# Designing an antibody Fv against a bacterial type II toxin-antitoxin HicA family toxin

Target (residues unprefixed): MNTERLLRKIKQGNVNNVALADLHRLLVGLGFDLARVRGSHHVYSHLECREIVNVQEVGGQAKPYQVRQIAHLIDRYNLELEA

Starting Fv (heavy chain H:, light chain L:, each numbered sequentially): VH: EVQLQESGPSLVKPSQTLSLTCSVTGDTRGVVKWSWIRKFPGNKLEYMGYIDYFDLIIYHPSLKSRISITRDTSKNQYYLQLNSVTTEDTATYYCASNMGVVWGAGTTVTVSS VL: DIVLTQSPATLSVTPGDSVSLSCRASQSVRGRLHWYQQKSHESPRLLIKYASELESGIPSRFSGSGSGTDFTLSINSVETEDFGMYFCQQSYRLHQTFGGGTKLEIK

Modelled complex:
Amino acid sequence: MNTERLLRKIKQGNVNNVALADLHRLLVGLGFDLARVRGSHHVYSHLECREIVNVQEVGGQAKPYQVRQIAHLIDRYNLELEA
Amino acid sequence: EVQLQESGPSLVKPSQTLSLTCSVTGDTRGVVKWSWIRKFPGNKLEYMGYIDYFDLIIYHPSLKSRISITRDTSKNQYYLQLNSVTTEDTATYYCASNMGVVWGAGTTVTVSS
Amino acid sequence: DIVLTQSPATLSVTPGDSVSLSCRASQSVRGRLHWYQQKSHESPRLLIKYASELESGIPSRFSGSGSGTDFTLSINSVETEDFGMYFCQQSYRLHQTFGGGTKLEIK
Repeated sequence: MNTERLLRKIKQGNVNNVALADLHRLLVGLGFDLARVRGSHHVYSHLECREIVNVQEVGGQAKPYQVRQIAHLIDRYNLELEA
Repeated sequence: EVQLQESGPSLVKPSQTLSLTCSVTGDTRGVVKWSWIRKFPGNKLEYMGYIDYFDLIIYHPSLKSRISITRDTSKNQYYLQLNSVTTEDTATYYCASNMGVVWGAGTTVTVSS
Repeated sequence: DIVLTQSPATLSVTPGDSVSLSCRASQSVRGRLHWYQQKSHESPRLLIKYASELESGIPSRFSGSGSGTDFTLSINSVETEDFGMYFCQQSYRLHQTFGGGTKLEIK
């Protein structure tokens, strides 16, 4: 499973070349729910986060600045993978 | 506004494969997850699994070796396949959207020789 | 598996009474606990998500509270349409589970 590797990667600041499908699996594993999809925009929510997370898809990948925002939220709210 | 309807056989013999279809109609905007749940005799519910917008699939661990959940997006149909059934699989089977905002009417399946 | 224990198994009340239904988890589910209603010959419907968030279209006489392992569904002034089964469900683990249910019936 690549979810733990992706988590370590983005927490270390390596936010480029992140497939949207992989990021989705990570977000679900961290307790996010996909709330809606509008065009290329994928909106996630988390019970413990005040922020709404928006992820844009470009060529099957997530935009690096949004991945960085997610990495900051993971640290700020101390989000952990299931198990 | 969105409607779900389960279809498939009402009687399946032990050791056979149970195949069910969930047909989704109406306004499907905002539906991002499709779940299968079953209700046993005695009113016990079991969450069998789901498939989502990204084709992420999660199964009940006890079913993982014999369950398959798939979809055909062009038909708005979502499929449950359960292999090697026993009488303990006798239940009413439901499909549900998102977090159970909308449920199908359910279809009762009896596993009997 | 996370076991959800609902109590009481049956609750008999008169319309107009206010009631509370309990759901207790075998381990913490944080706030990822949801409540469903199922009336006779109907499919379940979602009442409360994330312990306390009322689903759109559900009457405000329904409310939810709790976190961790102890959760409560409250119905303020039960109406005749409220009789039926109530189930809790956890989504803290990807492998989700339901409670055994509470039957709310007319006294």

All structures and binding outcomes here are computed predictions, and none comes from an experiment.

## Design 1

What do H:Lys33→Ala in CDR-H1 and H:Phe54→Leu in CDR-H2 do to the starting design?

Result: Predicted affinity falls. H:Phe54 rests against Leu20, His24, Leu34 and His42, while the smaller leucine reaches only Leu20 and His24. Neither side chain at H:33 holds a steady target contact, but either swap could be responsible.

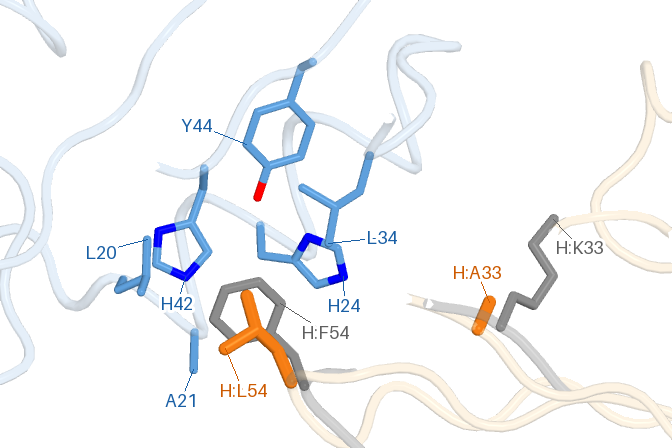
H:Phe54→Leu and H:Lys33→Ala near Leu20, His24, Leu34 and His42, with old side chains gray, new ones orange and target residues blue. In every panel, a dashed line is a polar contact in that particular model; the text counts only contacts that most of the models share.

## Design 2

How does the starting design respond to L:Arg30→Lys (CDR-L1), L:Tyr50→Arg (CDR-L2), and L:Arg93→Lys with L:Leu94→His (CDR-L3)?

Result: It comes out behind in the prediction. L:Arg50 loses tyrosine's hydrogen bond to Asp33 and packing on Leu47, and L:Lys93 leaves Glu82. These losses may outweigh L:His94 hydrogen-bonding to Glu82 and the Val28 backbone, and a new H:Lys33–Asp33 salt bridge. L:Lys30 preserves the bridge to Glu48.

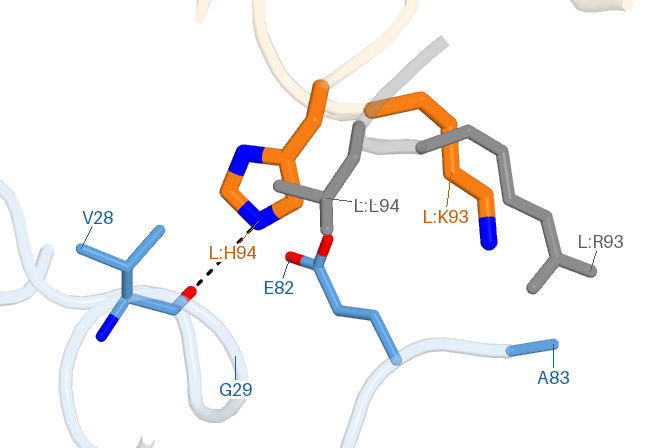
L:Leu94→His and L:Arg93→Lys near Val28, Gly29 and Glu82.

## Design 3

What if L:Tyr50→Arg is paired with H:Val32→Gly in CDR-H1?

Result: Predicted binding is weaker than at the start. Glycine has no side chain to replace valine's against Leu34, and H:Leu56 slips off His24. L:Arg50 touches Leu47 but, despite its complementary charge, again fails to bond with Asp33.

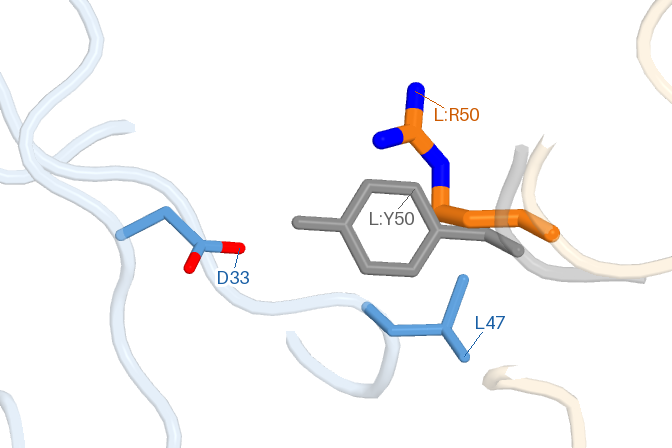
L:Tyr50→Arg beside Asp33 and Leu47.

## Design 4

How does H:Phe54→Leu fare alongside L:Arg32→Leu in CDR-L1?

Result: The pair trails the starting design in the prediction. L:Arg32 forms a salt bridge with Asp33 and a hydrogen bond to the Gly31 backbone. Leucine can make neither and settles against Leu47, although H:Lys33 picks up Asp33. H:Leu54 again misses Leu34 and His42.

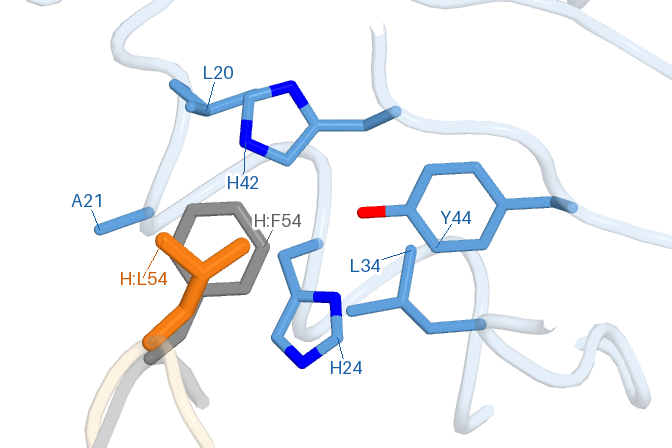
H:Phe54→Leu among Leu20, His24, Leu34 and His42.

## Design 5

What follows from H:Leu56→Ile in CDR-H2 with L:Gly31→Asn in CDR-L1?

Result: Predicted affinity drops sharply from the start, and the complex cannot be modelled reliably. H:Leu56 ordinarily lies along the target helix at His24, Arg25 and Val28, while L:Gly31 grazes Leu47. Isoleucine's earlier branching or the loss of glycine's flexibility could interfere, but the cause stays unresolved.

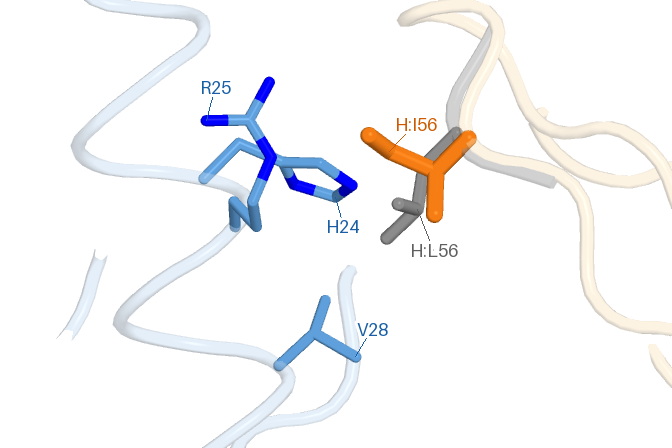
H:Leu56→Ile beside His24, Arg25 and Val28.

## Design 6

What happens with L:Tyr92→His and L:Leu94→Phe, both in CDR-L3?

Result: Predicted affinity rises, making this the best design so far, and both swaps carry forward. L:Tyr92 only brushed Glu82, whereas histidine packs against it and forms a hydrogen bond. L:94 gives up its packing and backbone hydrogen bond at Glu82 to lay its new ring over Val28 and Gly29. The swaps seem to divide the work, with a polar ring serving the carboxylate and a nonpolar ring covering the helix.

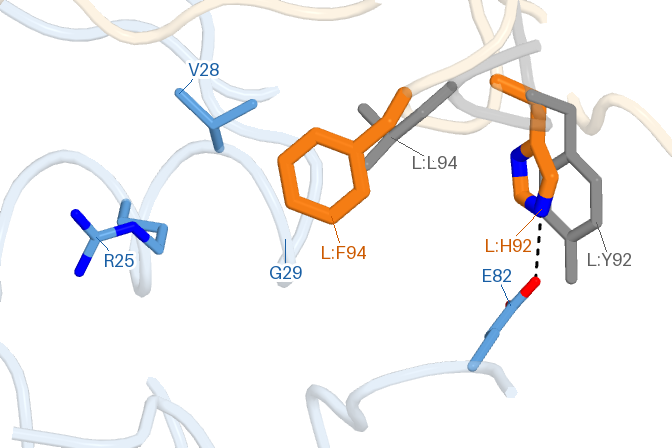
L:Leu94→Phe and L:Tyr92→His near Arg25, Val28, Gly29 and Glu82.

## Design 7

How do H:Asp52→Thr, H:Tyr53→Ser and H:Phe54→Ile in CDR-H2, plus L:Gly31→Trp, compare with Design 6?

Result: They come out far behind in the prediction. H:Thr52 trades aspartate's hydrogen bond to His24 for contact with Leu34, and H:Ser53 scarcely reaches Val37. H:Ile54 shifts to Val37 and His42, while H:Leu56 loses Val28. New packing of L:Trp31 on Glu48 and H:Val32 on Arg36 apparently cannot offset this retreat from the helix.

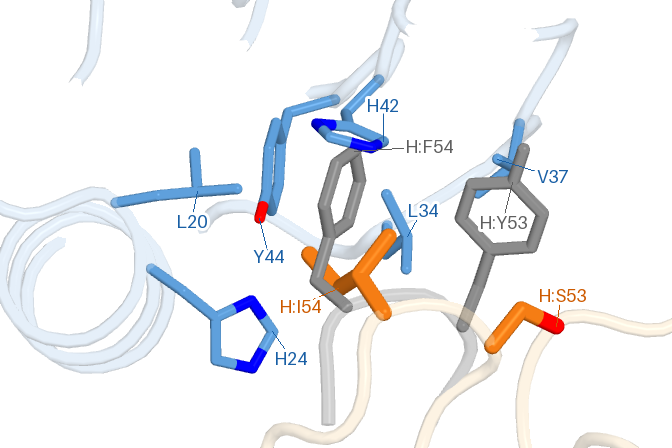
H:Phe54→Ile and H:Tyr53→Ser near His24, Val37 and His42, with the earlier binder overlaid on this design's pose.

## Design 8

What do H:Met99→Gln in CDR-H3 and L:Arg30→Lys do to Design 6?

Result: Predicted binding is essentially unchanged, and neither swap is kept. H:99 has no lasting target contact with either side chain. L:Lys30 loses arginine's packing on Glu48 but retains the salt bridge, suggesting that either positive residue serves.

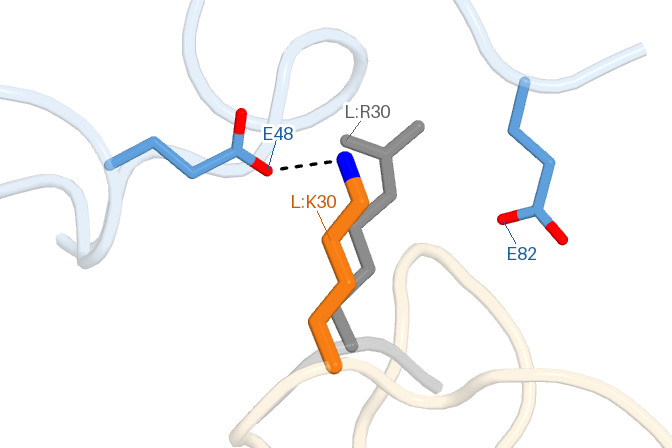
L:Arg30→Lys shown with Glu48 and Glu82.

## Design 9

What if Design 6 receives L:Arg30→Lys together with H:Phe54→Leu?

Result: Predicted binding is stronger, and both swaps enter the best design so far. L:Lys30 still pairs with Glu48. H:Leu54 loses Leu34 but holds Leu20, His24 and, this time, His42. The contacts do not explain the gain. Leucine's earlier setbacks came with other partners and the original CDR-L3, so its value may depend on context.

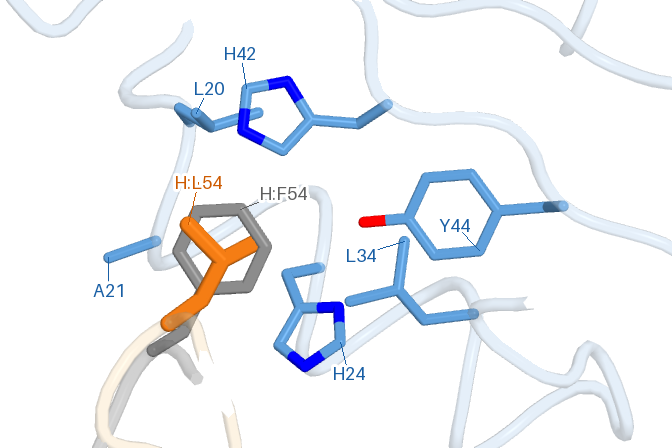
H:Phe54→Leu among Leu20, His24, Leu34 and His42.

## Design 10

How does Design 9 take H:Val32→Leu, H:Leu54→Val, L:Arg93→Ser and, also in CDR-L3, L:Gln96→Arg?

Result: Predicted affinity falls steeply. In Design 9, L:Arg93 forms a salt bridge with Glu82 and hydrogen bonds to the backbones of Gly29, Leu30 and Glu80. Short, uncharged serine merely skims Glu82, and H:Val54 loses His42. These losses probably outweigh H:Leu32 extending from Leu34 along the strand to Val37. L:96 makes no steady target contact before or after.

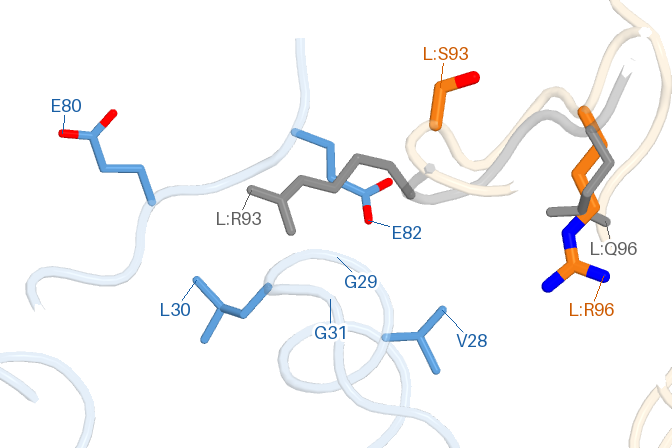
L:Arg93→Ser and L:Gln96→Arg shown with Gly29, Leu30, Glu80 and Glu82.

## Design 11

What is the effect of H:Leu54→Arg with L:Tyr50→Phe?

Result: The prediction puts this far behind Design 9, in a different binding orientation. H:Arg54 abandons Leu20, His24 and His42 for Ile52, perhaps because a long, charged side chain fits that patch poorly. L:Phe50 lacks the hydroxyl that bonded to Asp33 and moves from Leu47 to Glu48.

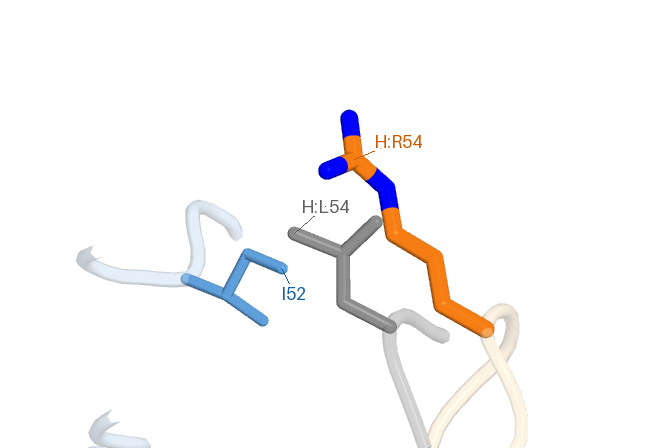
H:Leu54→Arg near Ile52, with the earlier binder overlaid on this design's pose.

## Design 12

Where do H:Asp52→Asn and L:Gly31→Asp leave predicted binding?

Result: It is much weaker than for Design 9, with no trustworthy model of the complex. Asparagine removes the charge from His24's hydrogen-bond partner, while L:Asp31 adds negative charge to a loop facing Glu48. Either could be costly.

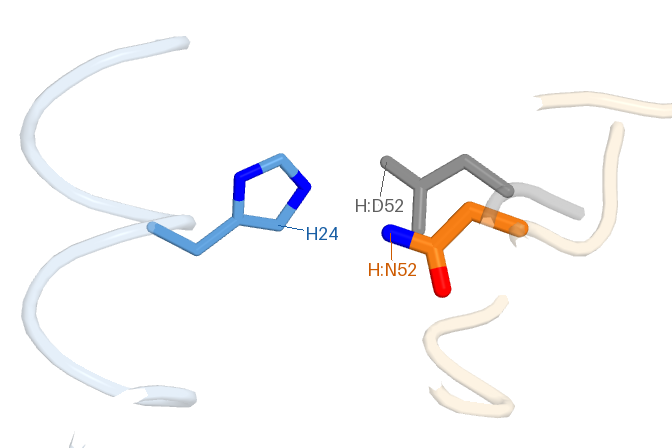
H:Asp52→Asn beside His24, with the variant overlaid on the earlier design's pose.

## Design 13

What comes of H:Leu54→Asp with L:Arg93→Ile?

Result: Predicted affinity plunges relative to Design 9, and the binder's placement is uncertain. Aspartate would bring charge to the patch around Leu20, while isoleucine cannot reproduce arginine's bonds to Glu82 and the nearby backbone. Both mismatches are plausible causes.

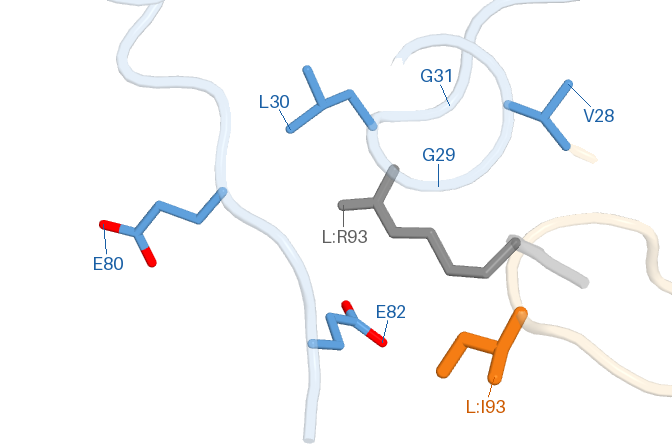
L:Arg93→Ile near Gly29, Leu30, Glu80 and Glu82, with the variant overlaid on the earlier design's pose.

## Design 14

How do the amide swaps H:Leu56→Gln and L:Arg93→Asn perform?

Result: They finish far behind Design 9 in the prediction. H:Gln56 keeps Arg25 and Val28 but loses His24, and L:Asn93 hardly reaches Glu82. The H:Leu54–His42 contact and the L:His92–Glu82 hydrogen bond also disappear. Polarity alone seems no substitute for arginine's length and charge.

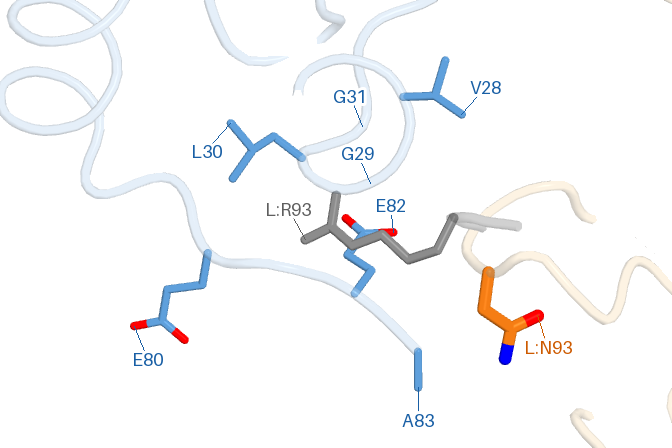
L:Arg93→Asn near Gly29, Leu30, Glu80 and Glu82.

## Design 15

What if H:Leu54→Phe and L:Phe94→Leu restore starting residues, alongside L:Gly31→Ser and L:Tyr50→Phe?

Result: Predicted binding is far weaker than for Design 9. H:Phe54 regains Leu34, and L:Ser31 grazes Leu47 as glycine did. L:Phe50 keeps Leu47 but loses Asp33, while L:Leu94 leaves the helix for Glu82. Hydrogen bonds from L:His92 to Glu82 and from L:Arg93 to Gly29 and Leu30 vanish, hinting that these CDR-L3 residues work together.

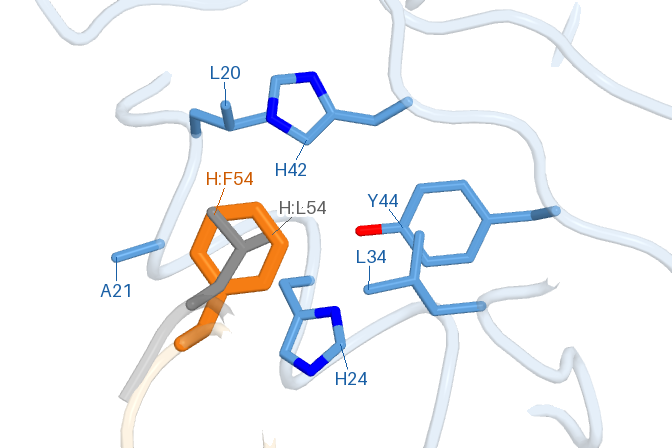
H:Leu54→Phe among Leu20, His24, Leu34 and His42.

## Design 16

How does Design 9 respond to H:Val32→Leu, H:Tyr53→Ile, H:Met99→Gln and L:Gln96→Arg?

Result: The combination comes out ahead in the prediction, and all four swaps are kept. H:Leu32 reaches beyond Leu34 to Ala35 and Val37, while H:Ile53 replaces tyrosine's packing on Val37 with a light touch on Leu34 and Val37. H:99 and L:96 still lack steady target contacts. Wider nonpolar coverage of the strand may explain the gain, though no swap is isolated.

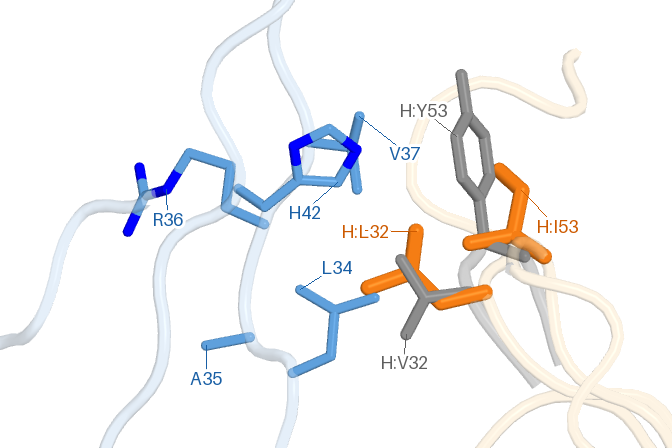
H:Val32→Leu and H:Tyr53→Ile beside Leu34, Ala35, Arg36 and Val37.

## What the predictions favor

Design 16 is the overall best, with a confidently modelled interface and much stronger predicted binding than the start.

Final Fv: VH: EVQLQESGPSLVKPSQTLSLTCSVTGDTRGVLKWSWIRKFPGNKLEYMGYIDILDLIIYHPSLKSRISITRDTSKNQYYLQLNSVTTEDTATYYCASNQGVVWGAGTTVTVSS VL: DIVLTQSPATLSVTPGDSVSLSCRASQSVKGRLHWYQQKSHESPRLLIKYASELESGIPSRFSGSGSGTDFTLSINSVETEDFGMYFCQQSHRFHRTFGGGTKLEIK

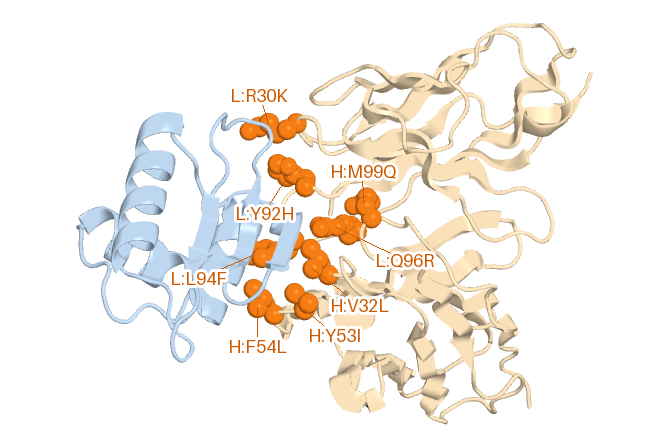
The final complex, with the target pale blue, the binder pale orange and side chains that differ from the start as orange spheres.

On the heavy chain, the predictions favor nonpolar side chains: H:Leu32 along the Leu34–Val37 strand, H:Leu54 among His24, Leu34 and His42, and H:Leu56 on the helix. H:Asp52 adds a hydrogen bond to His24.

On the light chain, they favor partners for the target's acidic residues: lysine or arginine at L:30 for Glu48, L:Arg32 and the L:Tyr50 hydroxyl for Asp33, and L:His92 and L:Arg93 for Glu82. L:Arg93 also reaches backbone atoms, while L:Phe94 covers Arg25, Val28 and Gly29.

Because swaps came in groups, the cautions are inferences. The predictions argue against charge at H:54, against the β-branched valine or isoleucine there or isoleucine at H:56, and against replacing H:Asp52, L:Gly31, L:Tyr50 or L:Arg93.